# Designing a minibinder against a bacterial ACT domain protein

The target is a bacterial ACT domain-containing protein, possibly one domain of a larger chain. The binding site spans several strands, their adjoining loops and one face of a helix. The binder is a helical protein of 89 residues.

Target sequence: MDKLIITVLGKDRPGIIAATAKSLFDLNCNLENVNQVILQNQFSGIFIVLPPPELSLNTVKTTLEKDLADTGIYIHVNLADTAPNGNGKGEGENFIITTIGPDQKGLVAKFTRIIADANVNVTNLRAVFKGGDTPGANIMVYEVLITPDTDQKALFSALRDKAAGLGLDVSIQHKNIFQAINKI

Starting binder: SAALRMLQQIKSLLIHMDGRFAELVDDRRASEIPAALEQFKARLREIMKDSGEEELLRHVLELMDNIAAAEIKQGRENEELRRRYFGNN

Computed backbone of the complex, before any changes:
């Protein structure tokens, strides 16, 4: 059974993920993954779901459109491609890049430029501010998908050098190791 | 999957674009955001050129416009606060 990829775009509003997940649950879909970013009050989310055998893509799209009825929200549905294409394995591995240090403007642009120059995609980004009256520390977490074609050693060296030049600590870990270390 | 890779590239582009706009706002160069936006739009069209996803392209372009407008607005507000509390420097 092929997975579905559901893209949700539009103005961010409370409960987009919850409403999307509820609609998918009501359609007997298993939600396997959500990968989203909110940029300047704009939501971009990718939902990976396993549908029941008889569910059509059109039914998924129209149900979500109804349940998320808002002129600013766009729903797009693809099948996850399962066709044999000659490179059916080794699509890449996920790494987590964490930077910790003084809050500085332009950090995202500086680090994502290095990642993009290596032809690597950032698949998720989040900022963790300490908040309150604690000065200055900023934690940035970049999830990246690194394919076999990438010179990993050169990329990681460039990230570490940039962090050092900015006075930041950096950690780079395979996602599976990151999840095991940070498991609650 | 080719569709998933394209969607991840689009998301990566949006993250990078917003980071660049924030840098321009920080540098008091928000007036350069429209030109930078057009460069990112050209990159988006390149990512999607053989996809056949014209409706998706249109909505991503609209999302990009909205992000840019919000960053330009932030830059203006920052300049007004600076003027009010610190003079024209």
């Amino acid at each position: 059974m092929d997975k579905l990829i559901i893209t949700v775009l539009g103005k961010d509003r409370p409960g987009i993920i919850a409403a999307t997940a509820k609609s998918l649950f009501d359609l007997n879909c298993n939600l396997e993954n959500v990968n989203q970013v909110i940029l300047q009050n704009q939501f971009s989310g990718i939902f990976i779901v396993l549908p029941p055998p008889e569910l059509s893509l059109n039914t998924v799209k129209t149900t979500l459109e109804k349940d998320l009825a808002d002129t600013g929200i766009y729903i797009h549905v693809n099948l996850a491609d399962t066709a044999p294409n000659g490179n059916g394995k080794g699509e890449g591995e996920n790494f987590i890049i964490t930077t910790i240090g003084p809050d500085q403007k332009g950090l995202v642009a500086k680090f994502t430029r290095i990642i993009a120059d290596a032809n690597v995609n950032v698949t998720n980004l989040r900022a963790v501010f300490k908040g309150g009256d604690t000065p200055g520390a900023n934690i940035m977490v970049y999830e990246v998908l690194i394919t076999p074609d990438t010179d990993q050693k050169a990329l990681f060296s460039a990230l570490r050098d940039k962090a050092a030049g900015l006075g930041l600590d950096v950690s780079i870990q395979h996602k599976n190791i990151f999840q095991a270390i940070n498991k609650i | 999957s080719a569709a998933l890779r394209m969607l991840q590239q689009i998301k990566s582009l949006l993250i990078h674009m917003d980071g660049r706009f924030a840098e321009l706002v920080d540098d008091r160069r928000a007036s350069e955001i429209p030109a930078a936006l057009e460069q990112f739009k050209a990159r988006l069209r390149e990512i999607m050129k053989d996809s056949g996803e014209e409706e998706l392209l249109r909505h991503v372009l609209e999302l990009m416009d909205n992000i840019a407008a919000a960053e330009i607005k932030q830059g203006r507000e920052n300049e007004e606060l600076r003027r009010r509390y610190f003079g024209n420097n």

All structures here are computed, as is every verdict on whether a replacement helps, harms or leaves binding alone. Each design is made from, and compared with, the best so far, called the current lead. Replacements are always in the binder.

## 1. K11Q

What does K11Q, in helix 1, do to the starting design?

It is strongly favored by the calculation and becomes the current lead. The lysine lies along target N35, Q36 and V37, hydrogen-bonding to N35 and the T123 backbone. Glutamine instead rests against target V37 and I46 and hydrogen-bonds to S44, including its backbone. A neutral amide probably suits this partly hydrophobic spot better than a charge.

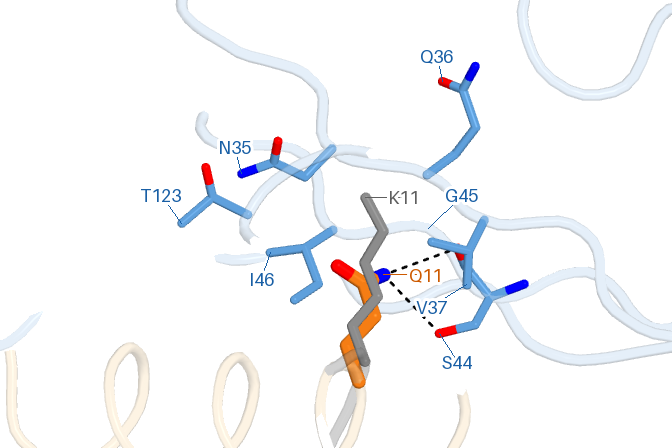
K11Q near target N35, V37, S44, I46 and T123, with the old side chain gray, the new one orange and target residues blue. Dashes in these pictures mark polar contacts in a single prediction; only those that persist from model to model count as bonds in the text.

## 2. N66D

How does N66D, in helix 3, fare?

This design is a poorer predicted binder. Aspartate still touches target Q42 but loses the hydrogen bond that asparagine makes to it. The two side chains are similar in shape, so the likely cause is exchanging an amide, which can donate hydrogen bonds, for a charged group that cannot.

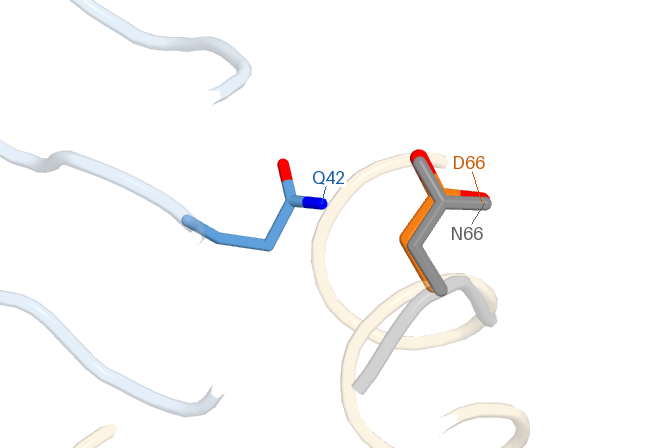
N66D beside target Q42.

## 3. E55R

What follows from reversing a charge in helix 3 with E55R?

The predicted effect is negative. Both side chains lie against target Y74, but arginine brings a positive charge close to target K61. Repulsion between them is a plausible explanation.

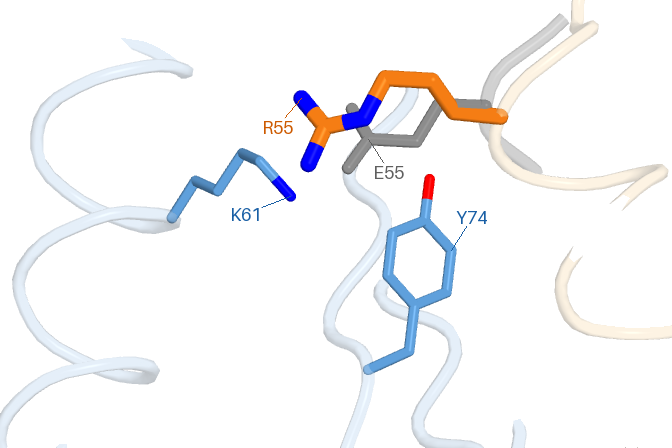
E55R with target K61 and Y74.

## 4. D18T

How does the calculation judge D18T, in helix 1?

Predicted binding is about the same, so the current lead stays. Aspartate and threonine both touch target L39, suggesting that this contact needs no negative charge.

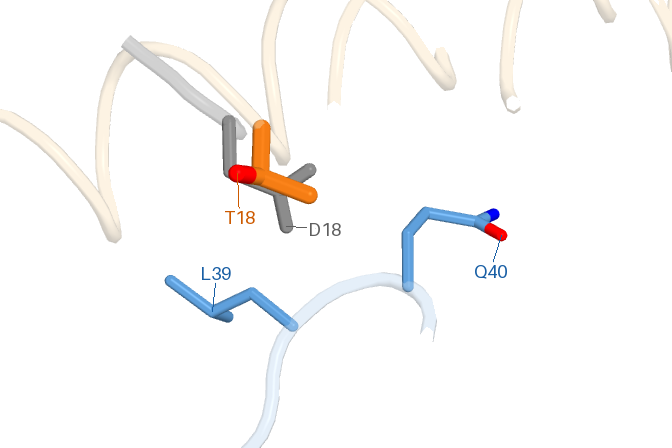
D18T near target L39 and Q40.

## 5. S1R + A3Q

What happens with S1R + A3Q at the binder's N-terminus?

The pair is disfavored by the calculation. Arginine, like serine, only grazes target D81 and forms no salt bridge. Position 3 trades alanine's contact with target N78 for glutamine's with I5, while binder L7 gains contact with target I46. Larger polar side chains may fit poorly here, but neither replacement can be blamed individually.

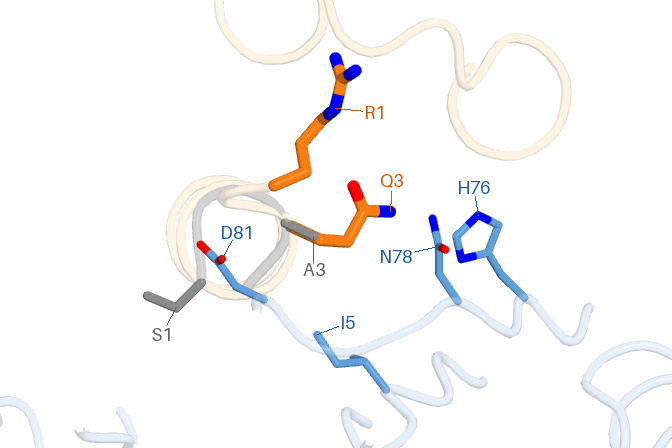
S1R + A3Q near target I5, H76, N78 and D81, with the old binder laid onto the new pose.

## 6. E23R

Where does E23R, in helix 1, leave predicted binding?

The result is a much poorer predicted binder. Glutamate sits against target A109, whereas arginine finds no lasting partner. The binder shifts, and its I15 loses contact with target V122. Target K105, K110 and R113 make this neighborhood positive, so repulsion may be what dislodges the helix.

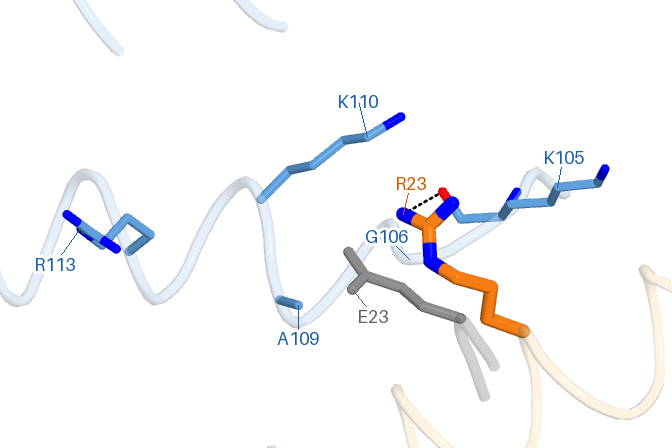
E23R with target K105, G106, A109, K110 and R113.

## 7. I67L

How does swapping isomers with I67L, in helix 3, turn out?

The calculation strongly disfavors it. Both residues touch target L39, Q40 and Q42. Nearby, binder L63 exchanges target G10 for L9, and binder I15 picks up target L39. Isoleucine's branching may matter to the fit, but these modest changes do not explain so large a predicted loss.

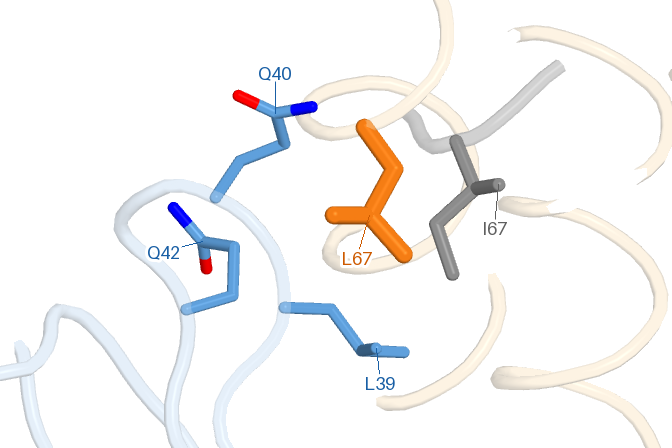
I67L against target L39, Q40 and Q42.

## 8. L14W + E53S

What comes of L14W + E53S, in helix 1 and a loop respectively?

The predicted effect is roughly neutral, and neither is kept. Leucine only skims target L39 and S44, while tryptophan settles against L9 and S44. Serine gives up glutamate's hydrogen bonds to target H76 and N78. Binder L7 also moves from target I5 to I46, and binder L63 leaves target G10. Gains and losses may cancel, though the pairing hides each replacement's effect.

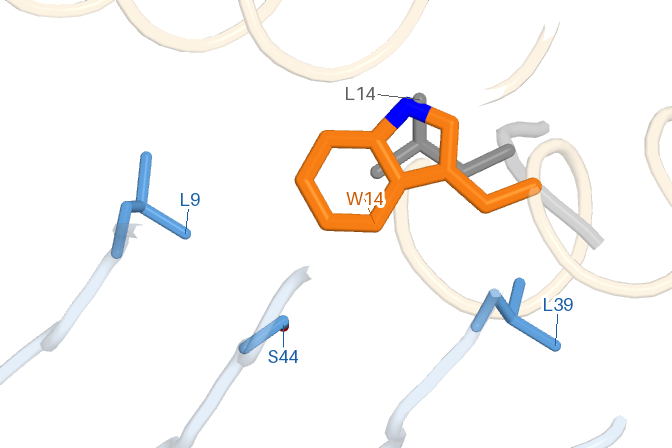
L14W with target L9, L39 and S44.

## 9. L63F

What does an aromatic ring in helix 3, L63F, do?

The calculation shows no clear preference, so leucine remains. It touches target G10 and Q42, whereas phenylalanine reaches L9, Q42, F43 and S44. There seems to be room for a larger hydrophobic group, but broader contact brings no predicted benefit.

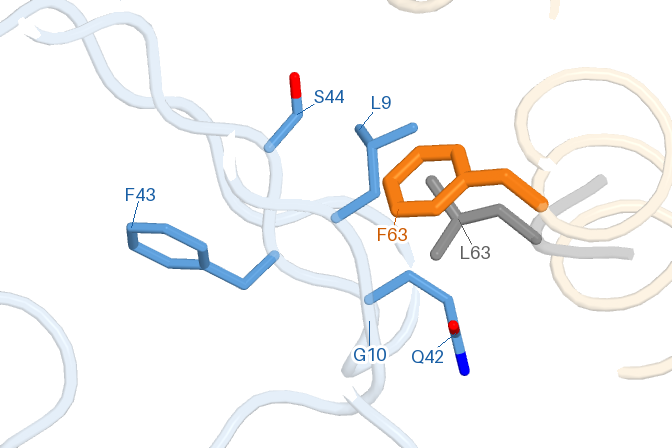
L63F among target L9, G10, Q42, F43 and S44.

## 10. L7A

How does trimming a helix 1 side chain with L7A fare?

This design is a better predicted binder and becomes the current lead. Leucine touches target I5, while alanine meets I46. The backbone of binder L56 also gains a hydrogen bond to target Y74. The smaller side chain may let the binder sit more snugly on the strands.

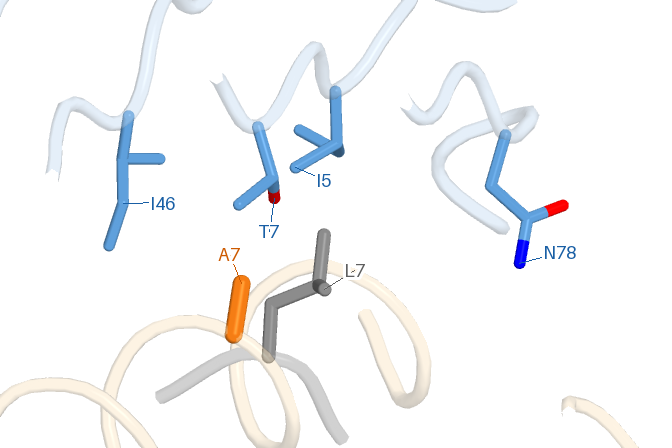
L7A near target I5, T7, I46 and N78.

## 11. R20E + E71R

What is the effect of R20E + E71R, charge reversals in helices 1 and 3?

The predicted effect is positive, and both pass into the current lead. At position 20, an arginine that only brushes target A109 becomes a glutamate forming a salt bridge with R113. At position 71, arginine stays against target Q40 but loses glutamate's hydrogen bond to it. The salt bridge is a plausible source of the gain, although neither replacement is tested alone.

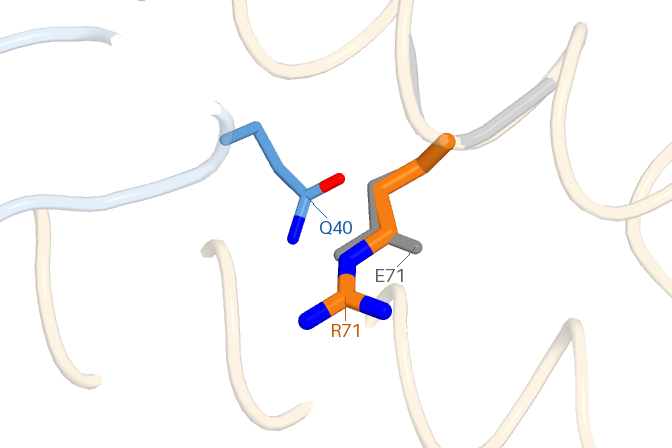
E71R beside target Q40, with the old binder laid onto the new pose.

## 12. V60A

How does V60A, in helix 3, compare with the current lead?

Predicted binding hardly moves, and valine stays. Either residue makes only glancing contact with target L9, which may explain the indifference. Binder L63 now meets L9 too, and target E91 gains a salt bridge with binder R5 and a hydrogen bond with the binder's S1 backbone, all without clear benefit.

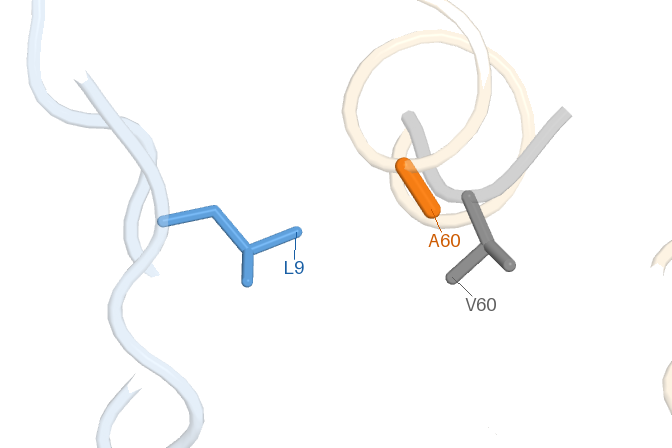
V60A near target L9.

## 13. Q8R

What does adding a charge to helix 1 with Q8R do?

It is neither favored nor disfavored, and is not kept. Glutamine lightly touches target I46, N121, T123 and L145. Arginine leans on L145 and forms a salt bridge with target E91, while binder E23 gains a hydrogen bond to the target's G106 backbone. E91 lies in a glycine-rich, probably flexible stretch, so pairing with it may be worth little.

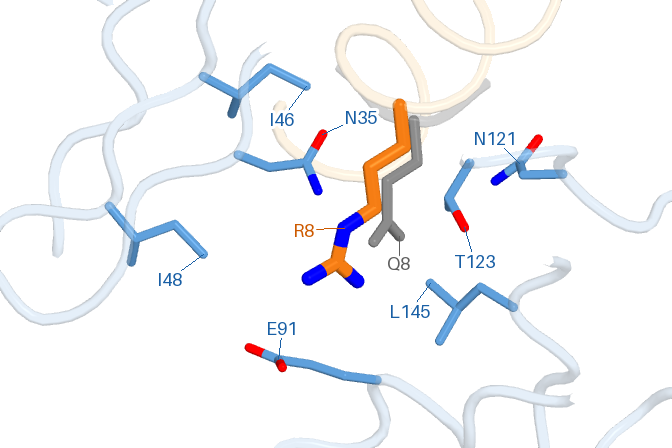
Q8R with target I46, E91, N121, T123 and L145.

## 14. M48A + V60A

What happens when M48A + V60A shortens side chains in helices 2 and 3?

The design is a comparable predicted binder, leaving the current lead in place. Neither methionine nor alanine at position 48 holds a contact with the target. Position 60 again just skims target L9, and binder L63 again gains contact with it. Since V60A alone is also neutral, M48A appears to matter little.

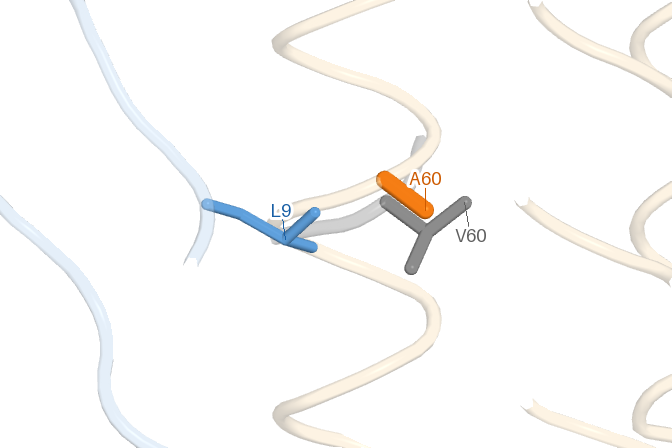
V60A next to target L9.

## 15. L14H + L63S

How does L14H + L63S, making two leucines in helices 1 and 3 polar, turn out?

This pair is disfavored by the calculation. Histidine keeps leucine's faint contact with target L39 but not with S44. Serine barely reaches target Q42 and gives up G10, while binder Q11 loses a hydrogen bond to target S44. Removing hydrophobic bulk may loosen this region, though the cost cannot be assigned to either replacement.

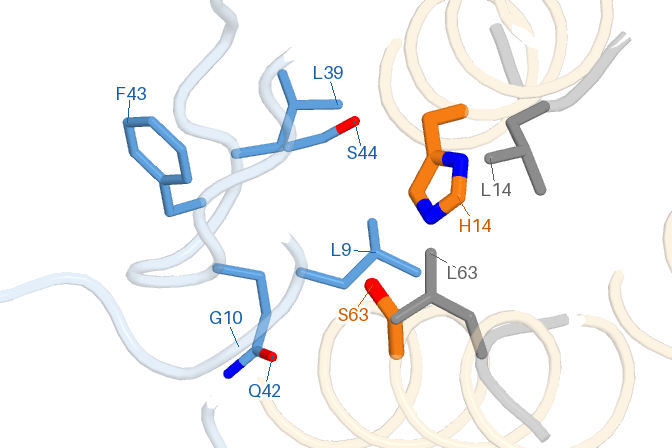
L14H + L63S with target L9, G10, L39, Q42, F43 and S44.

## The resulting binder

The best design overall is design 11, carrying L7A + K11Q + R20E + E71R. It is a much better predicted binder than the start, and its interface is modelled with confidence.

Final binder: SAALRMAQQIQSLLIHMDGEFAELVDDRRASEIPAALEQFKARLREIMKDSGEEELLRHVLELMDNIAAARIKQGRENEELRRRYFGNN

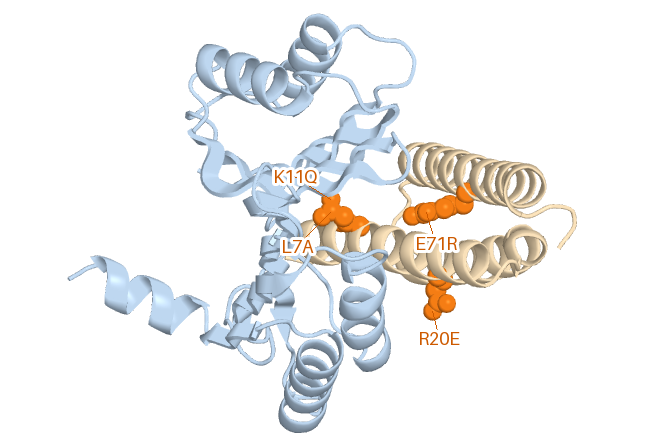
The whole final complex, with the target pale blue, the binder pale orange and side chains that differ from the start as orange spheres.

## What this target wants

Binder helices 1 and 3 carry most of the modelled interface. In helix 1, the predictions favor a small residue at 7, against target I46, and a neutral amide at 11, hydrogen-bonding to target S44. Binder L4 and I15 supply hydrophobic contacts, though neither is varied. Acidic residues at 20 and 23 complement target R113, with the evidence for 20 coming from a paired replacement.

In helix 3, the predictions favor glutamate over arginine at 55, asparagine over aspartate at 66, and isoleucine over leucine at 67. Position 63 accepts leucine or phenylalanine. Binder positions 8, 18, 48 and 60 tolerate the replacements tried.

The calculations argue against positive charge facing target K61 or the basic patch around R113. They also disfavor enlarging binder positions 1 and 3 together with polar residues, or making 14 and 63 polar together. Extra contacts alone do not ensure better predicted binding.